# Nanobody substitutions against a bacterial N-acetyltransferase

The target was a bacterial N-acetyltransferase: MIRVVQKTDITKVADIWLDTNIKAHNFISAQYWESNYEMVKEMLLQAEVYVCESNGEIQGFIGLNGDYIEGIFVCDRLQSQGIGKLLLDFVKESRTQLSLNVYQKNTRAIHFYQREGFEIQNEGLDEATGEKDYVMTWR

The starting nanobody, numbered sequentially along its chain, was: QLQLVESGGGLVQAGGSLRLSCTASGSALVMGWFRQGPGKEREFVAVINLNNGNTYYVDSVKGRFTISRDNAKNTLYLQMNSLKSEDTAVYYCAASHGLLNPIDYWGKGTRVTVSS

The two are predicted to dock like this:
Amino acid sequence: MIRVVQKTDITKVADIWLDTNIKAHNFISAQYWESNYEMVKEMLLQAEVYVCESNGEIQGFIGLNGDYIEGIFVCDRLQSQGIGKLLLDFVKESRTQLSLNVYQKNTRAIHFYQREGFEIQNEGLDEATGEKDYVMTWR
Amino acid sequence: QLQLVESGGGLVQAGGSLRLSCTASGSALVMGWFRQGPGKEREFVAVINLNNGNTYYVDSVKGRFTISRDNAKNTLYLQMNSLKSEDTAVYYCAASHGLLNPIDYWGKGTRVTVSS
């Protein structure tokens, strides 16, 4: 079931955010994500967030700001079960376009977005990490 | 790119007050303050969502610190009252263009020393 995030979910959602970013980005220090955890936890209350829930368990979520995808985050043990596609398809129903940034070294995420109809528009450098990224868009 | 320039750091006695300033060269969605104390990791202090004005603080500074912004001057402030020795740190102005992304831009920092 996909639903709007509730205040009582925020700690679990923030923990998913941290765990997935650390595991997806082994080329970036875990400390980079950890030092931002408390700020991001507060910002989750300000973003448009939908969770995928089953039997009281939050399996993953998608965060948005307008047409910008802040990210799609799926619990590690539940990955490759189509949860990311379910979340993305849900938000596509209310949008005519979407955009995002993804690190070039995160090849699994790039391939997922390409399968889901996104195309690479630009590349750049994330100054905070020194890592190259892509801007990807869907229409 | 976005440049952030802090000022206002210094030496202050415990119980005193200090106001930090951060001038930004452009716009951001989120701005805030982080600090790094001696031998510690950089930690969140306060943040403001520039679209709606909402503010958030780490528990240890609630009621003592106030984050605010002068939109006309594109300047972020941190008013620090009732300072404690544990507030001694280098304070960094920070900015992000995303709500759920780590900080994209950092200032060089301004040192605050609280003496007992």

Every structure and binding outcome here was computed, with no affinity measurements behind them.

## CDR3 and its neighbor CDR2

L99R, in the binder's CDR3, was expected to hurt binding. Leucine had rested against target A47 and N65 and made a backbone hydrogen bond to E70. Arginine lay against target Y68 and E70 and hydrogen-bonded to Y68, while the whole pose shifted. The new contacts apparently did not repay the loss of the old ones, so the starting sequence remained the working design.

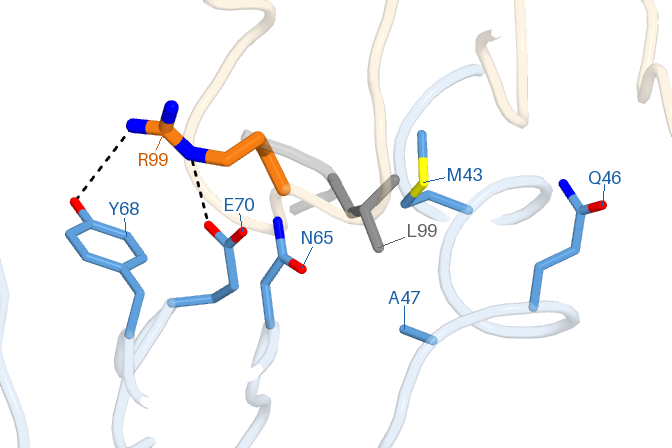
L99R is shown with the old side chain in gray, the new one in orange, and target M43, Q46, A47, N65, Y68 and E70 in blue. Each close-up shows one of several predicted models, with close polar atoms joined by dashes; the discussion ignores those that don't recur across predictions.

N52L/Y56D, in and beside CDR2, left predicted binding about the same and was not kept. Position 52 traded a hydrogen bond to target Q46 for contact with G66. Aspartate at 56 preserved tyrosine's bond to target Q46 but no longer reached E42 or M43. Gains nearby, including a hydrogen bond from binder N49 to target N65, may have compensated.

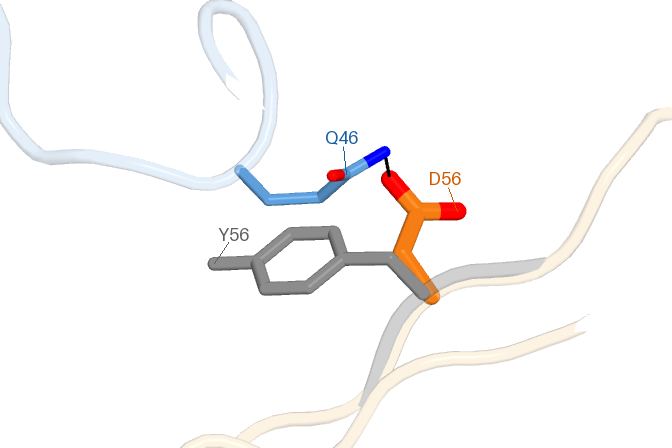
Y56D is shown beside target Q46, with the old binder laid onto the new pose.

The N52Q/P102R variant was expected to be a much weaker binder. Binder N52 had bonded to target Q46, and P102 in CDR3 had nestled among target W17, Y32, W33 and N36. The variant could not be placed reliably, leaving its contacts unknown. A long, charged arginine plausibly suited that aromatic pocket poorly, although N52Q may have contributed.

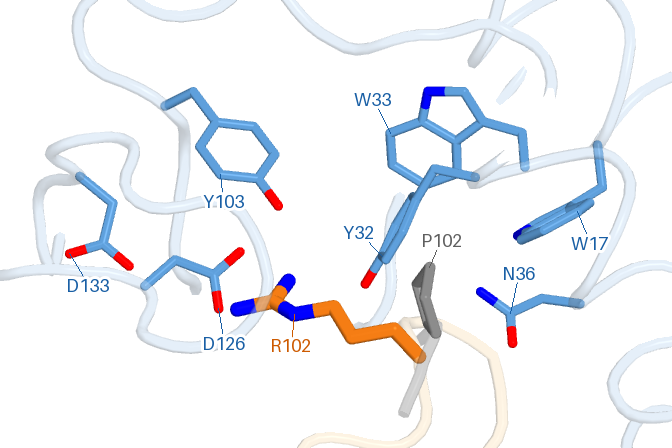
P102R is shown with target W17, Y32, W33, N36, Y103, D126 and D133.

The calculation disfavored P102V/I103M, at adjacent CDR3 positions. Valine touched the same target residues as proline. Methionine kept isoleucine's contact with target M39, but the backbone hydrogen bond from position 103 to target N36 disappeared. That loss was a possible cause, and either substitution could have moved the backbone.

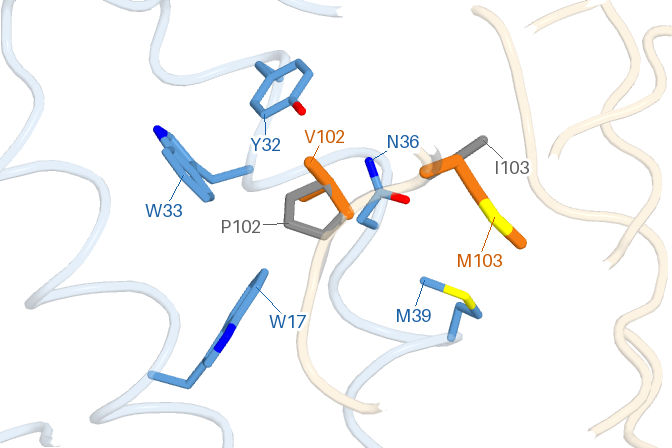
P102V/I103M is shown with target W17, Y32, W33, N36 and M39.

P102Q alone was predicted to destabilize the complex. No trustworthy pose emerged to show what replaced proline's contacts. Glutamine is longer and more polar, so it may have been hard to bury among the target's aromatic rings.

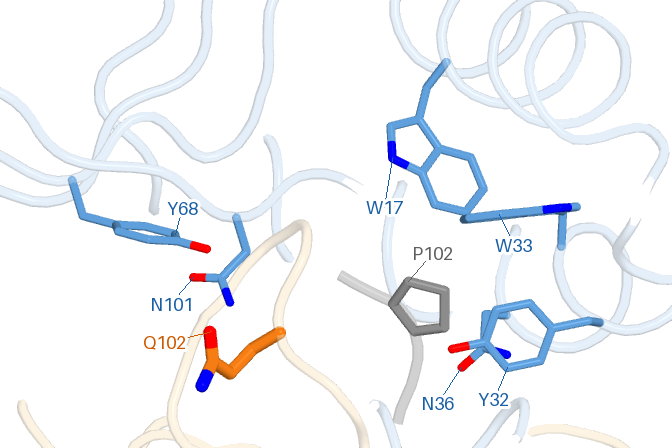
P102Q is shown laid onto the earlier design's pose, with target W17, Y32, W33, N36, Y68 and N101.

Combining L99R/P102F was expected to hurt binding badly. This replaced both the leucine beside target A47 and the proline in the aromatic pocket, and the resulting pose was too uncertain to interpret. L99R had already been unfavorable alone, and a bulky ring at 102 probably added to the trouble.

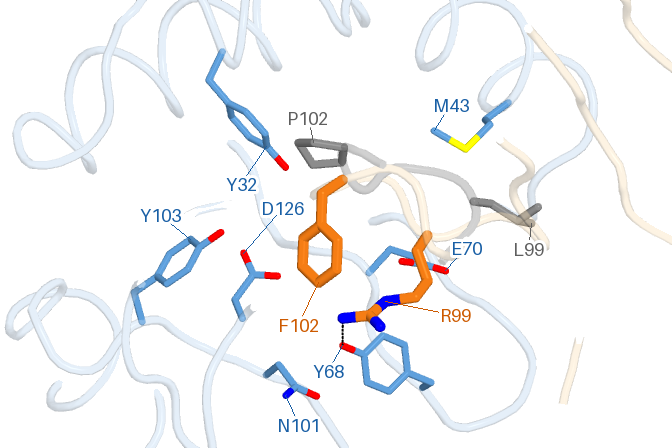
L99R/P102F is shown with target Y32, M43, Y68, E70, N101, Y103 and D126.

## The target helix around M43 and the loop around D126

With N49I in CDR2, the nanobody was expected to be a stronger binder. Asparagine had only grazed target Q46, whereas isoleucine settled against both M43 and Q46. Covering the methionine with a branched, nonpolar side chain seemed to outweigh the loss of binder V30's contact with it. This variant became the working design.

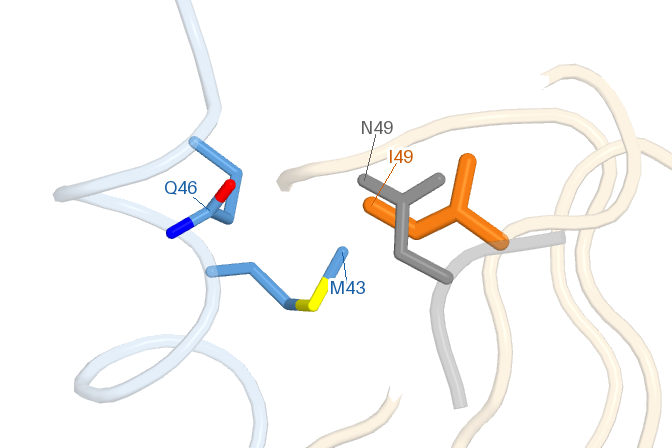
N49I is shown with target M43 and Q46.

V47L/D104S, changing the strand before CDR2 and the end of CDR3, was disfavored by the calculation. Leucine kept valine's contact with target M39 and added M43. Serine removed a negative charge near target D126 and just brushed A128. Both changes looked reasonable, and the contacts did not explain the result.

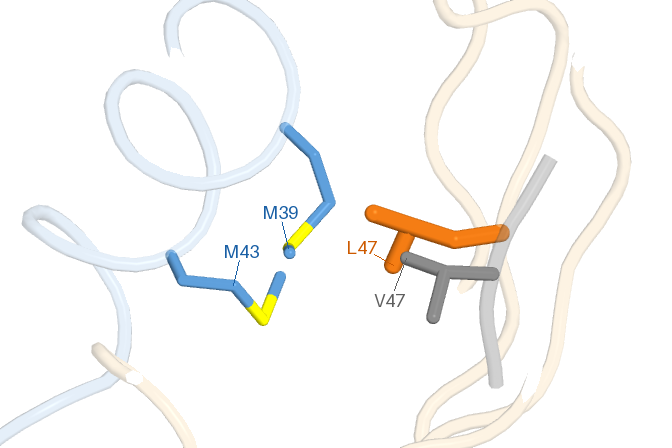
V47L is shown with target M39 and M43.

N54Y/N101R, spanning CDR2 and CDR3, was predicted to stabilize the complex. Both asparagines had made only marginal contact in the working design. Tyrosine lay against target E42 and Q46 and hydrogen-bonded to E42, while arginine formed a salt bridge with target D126. Binder Y56 lost its hold on target M43 and Q46. Longer side chains reaching acidic partners offered a likely explanation, though neither could be credited separately. Both were carried forward.

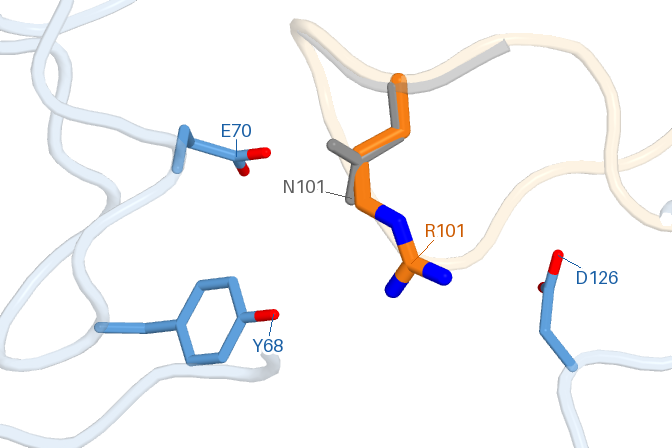
N101R is shown with target Y68, E70 and D126.

The CDR3 pair L100F/D104T was expected to give a weaker binder. Leucine had sat among target M43, L44, A47 and E70, with backbone hydrogen bonds to W17 and E70. Phenylalanine reached further, to residues including target V40, F61 and F73, but lost the M43 contact and the E70 bond. Threonine removed the charge near target D126 and made a backbone bond to A128. Broader packing may not have made up for the disturbed anchoring at 100, but the two effects were not separated.

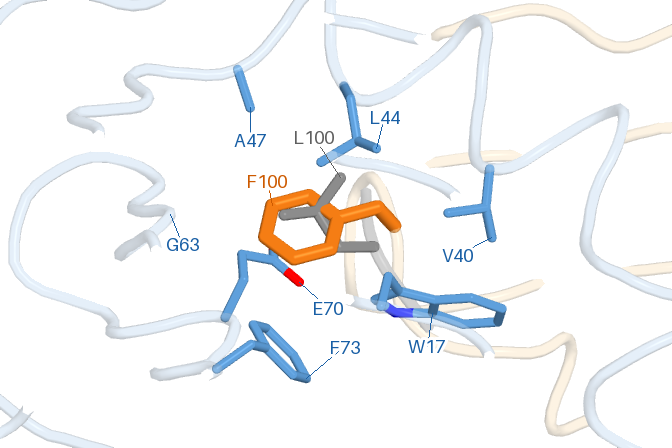
L100F is shown with target W17, V40, L44, A47, G63, E70 and F73.

The calculation strongly disfavored I49F/Y54F in CDR2. Phenylalanine at 49 kept the contacts with target M43 and Q46 and added E42. Without its hydroxyl, position 54 lost its bond to target E42 and touched only Q46. Binder L100 also lost its backbone bond to target E70, suggesting that the disturbance spread to CDR3.

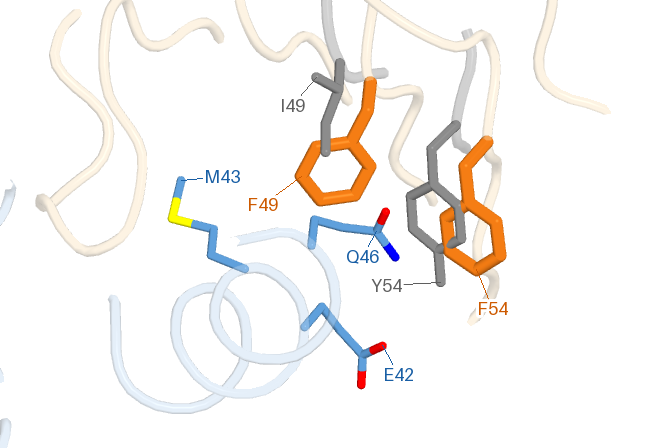
I49F/Y54F is shown with target E42, M43 and Q46.

## The aromatic pocket at target W17, Y32 and W33

On its own, P102F was predicted to destabilize the complex severely. Phenylalanine retained proline's contacts with target Y32 and N36 but lost W17 and W33, and binder L100 drew away from target A47. The ring was probably too large to enter the pocket, however well its chemistry matched the lining.

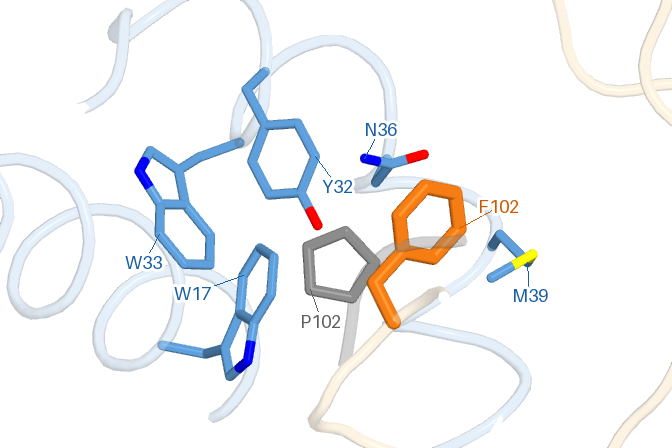
P102F is shown with target W17, Y32, W33, N36 and M39.

P102A/D104S was expected to help binding and became part of the working design. Alanine gave up target W17 but stayed against Y32, W33 and N36. Serine removed the like charge near target D126, and its backbone bonded to that of A128. Binder I103 gained a backbone bond to target Y32, and binder R101 came against target Y68. A small residue at 102 may have let the loop seat more closely. D104S had also appeared in an unfavorable pair with V47L, so the gain could only be assigned to this combination.

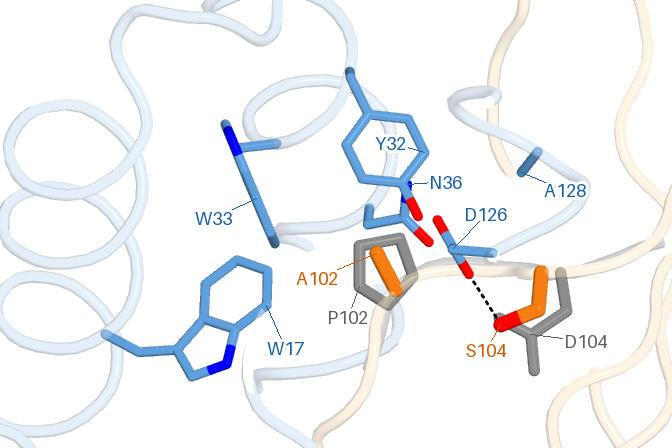
P102A/D104S is shown with target W17, Y32, W33, N36, D126 and A128.

## The polar edges at target E42 and Y68

Y56R, beside CDR2, made little difference to predicted binding and was not adopted. Arginine kept tyrosine's contact with target E42 and added a salt bridge, but binder Y54 lost both its packing and its hydrogen bond there. The two side chains appeared to compete for the same glutamate.

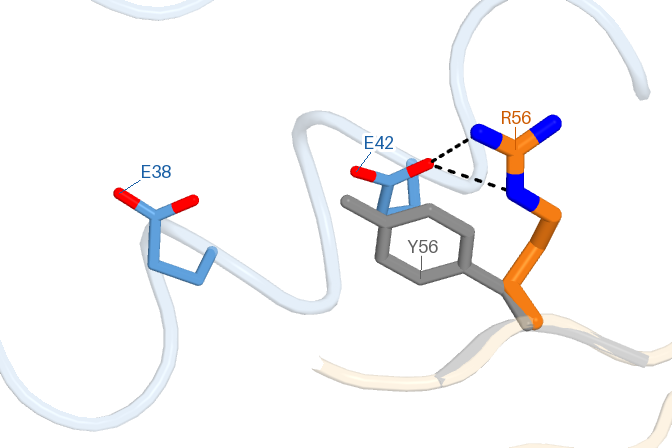
Y56R is shown with target E38 and E42.

R101N/I103Q in CDR3 was expected to produce a far weaker binder. Arginine, which by then lay against target Y68 and hydrogen-bonded to it, gave way to an asparagine that scarcely reached target M39. Glutamine at 103 touched the target's N101 but lost isoleucine's contact with M39 and the backbone bonds to Y32 and N36. Binder A102 also left target N36, suggesting that this stretch of the loop had come loose.

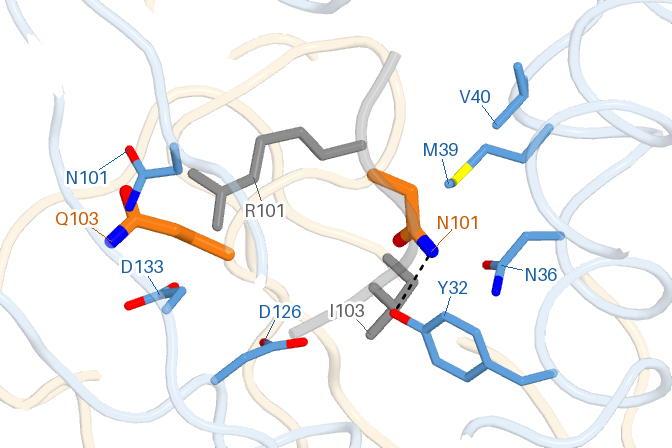
R101N/I103Q is shown with target Y32, N36, M39, V40, N101, D126 and D133.

Another CDR3 pair, R101F/S104T, was predicted to destabilize the complex. Phenylalanine lay against target Y68 and E70, but its ring could not supply arginine's hydrogen bond. Threonine only skimmed target D126, E127 and A128, losing serine's backbone bond. Either loss could have mattered, although threonine had made that bond in the L100F/D104T variant.

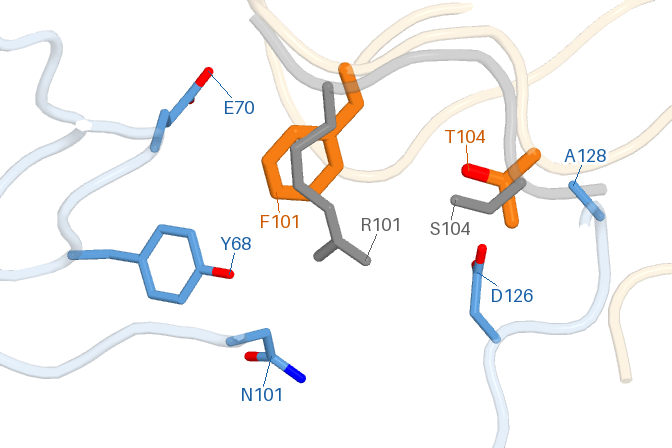
R101F/S104T is shown with target Y68, E70, N101, D126 and A128.

The calculation was essentially indifferent to Y54K/Y56H on the CDR2 side, and the working design stayed as it was. Lysine gave up tyrosine's hydrogen bond to target E42 and its packing along the helix, only grazing Q46. Histidine at 56 extended that position's reach from target E42 to M43 and Q46, apparently covering the vacated surface.

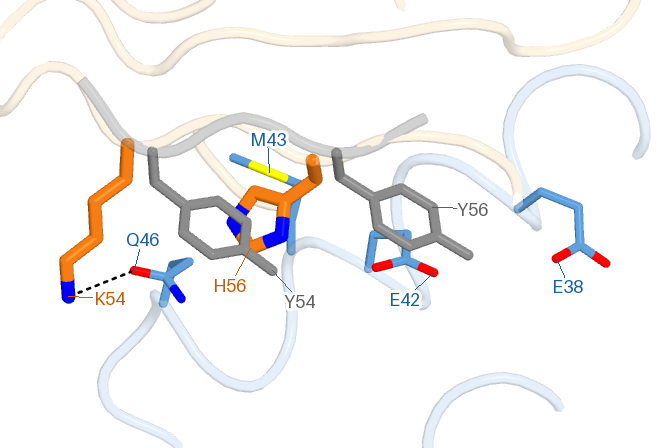
Y54K/Y56H is shown with target E38, E42, M43 and Q46.

## The whole interface

The best design carried N49I/N54Y/N101R/P102A/D104S. It was expected to be a much stronger binder than the starting nanobody, and its interface was modelled with confidence.

Its sequence was: QLQLVESGGGLVQAGGSLRLSCTASGSALVMGWFRQGPGKEREFVAVIILNNGYTYYVDSVKGRFTISRDNAKNTLYLQMNSLKSEDTAVYYCAASHGLLRAISYWGKGTRVTVSS

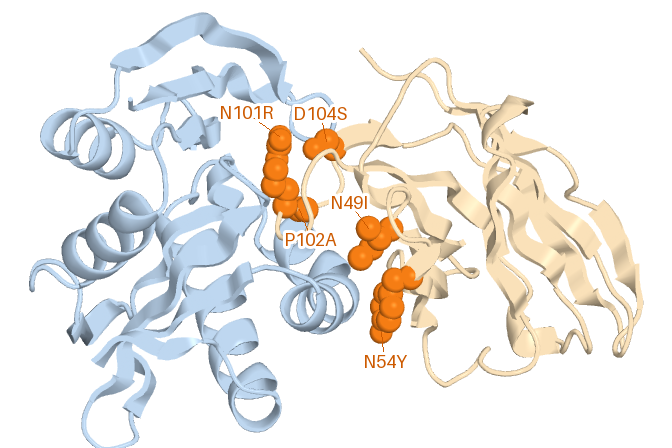
The final complex is shown with the target in pale blue, the binder in pale orange, and the side chains that differ from the start as orange spheres.

The predictions favored a binder whose CDR3 was held by backbone hydrogen bonds: L99 and L100 to target E70, L100 to target W17, I103 to target Y32 and N36, and S104 to target A128. The preferred loop had aliphatic side chains at 99, 100 and 103, a long hydrogen-bond donor at 101, a compact alanine or proline at 102, and a small neutral residue at 104. Several of these preferences rested on paired substitutions.

Along the target helix, the predictions favored nonpolar cover for the methionines, with binder F34, F44 and V47 on target M39 and binder I49 on target M43. Tyrosine at binder position 54 suited target E42 and Q46, although 54 and 56 could trade contacts at little predicted cost.

The clearest thing to avoid was a bulky or long polar residue at binder position 102. The calculation also disfavored arginine at 99 and the pairs that put phenylalanine at 49 or 100 or glutamine at 103. Each of those variants gained contacts somewhere while giving up CDR3 backbone hydrogen bonding.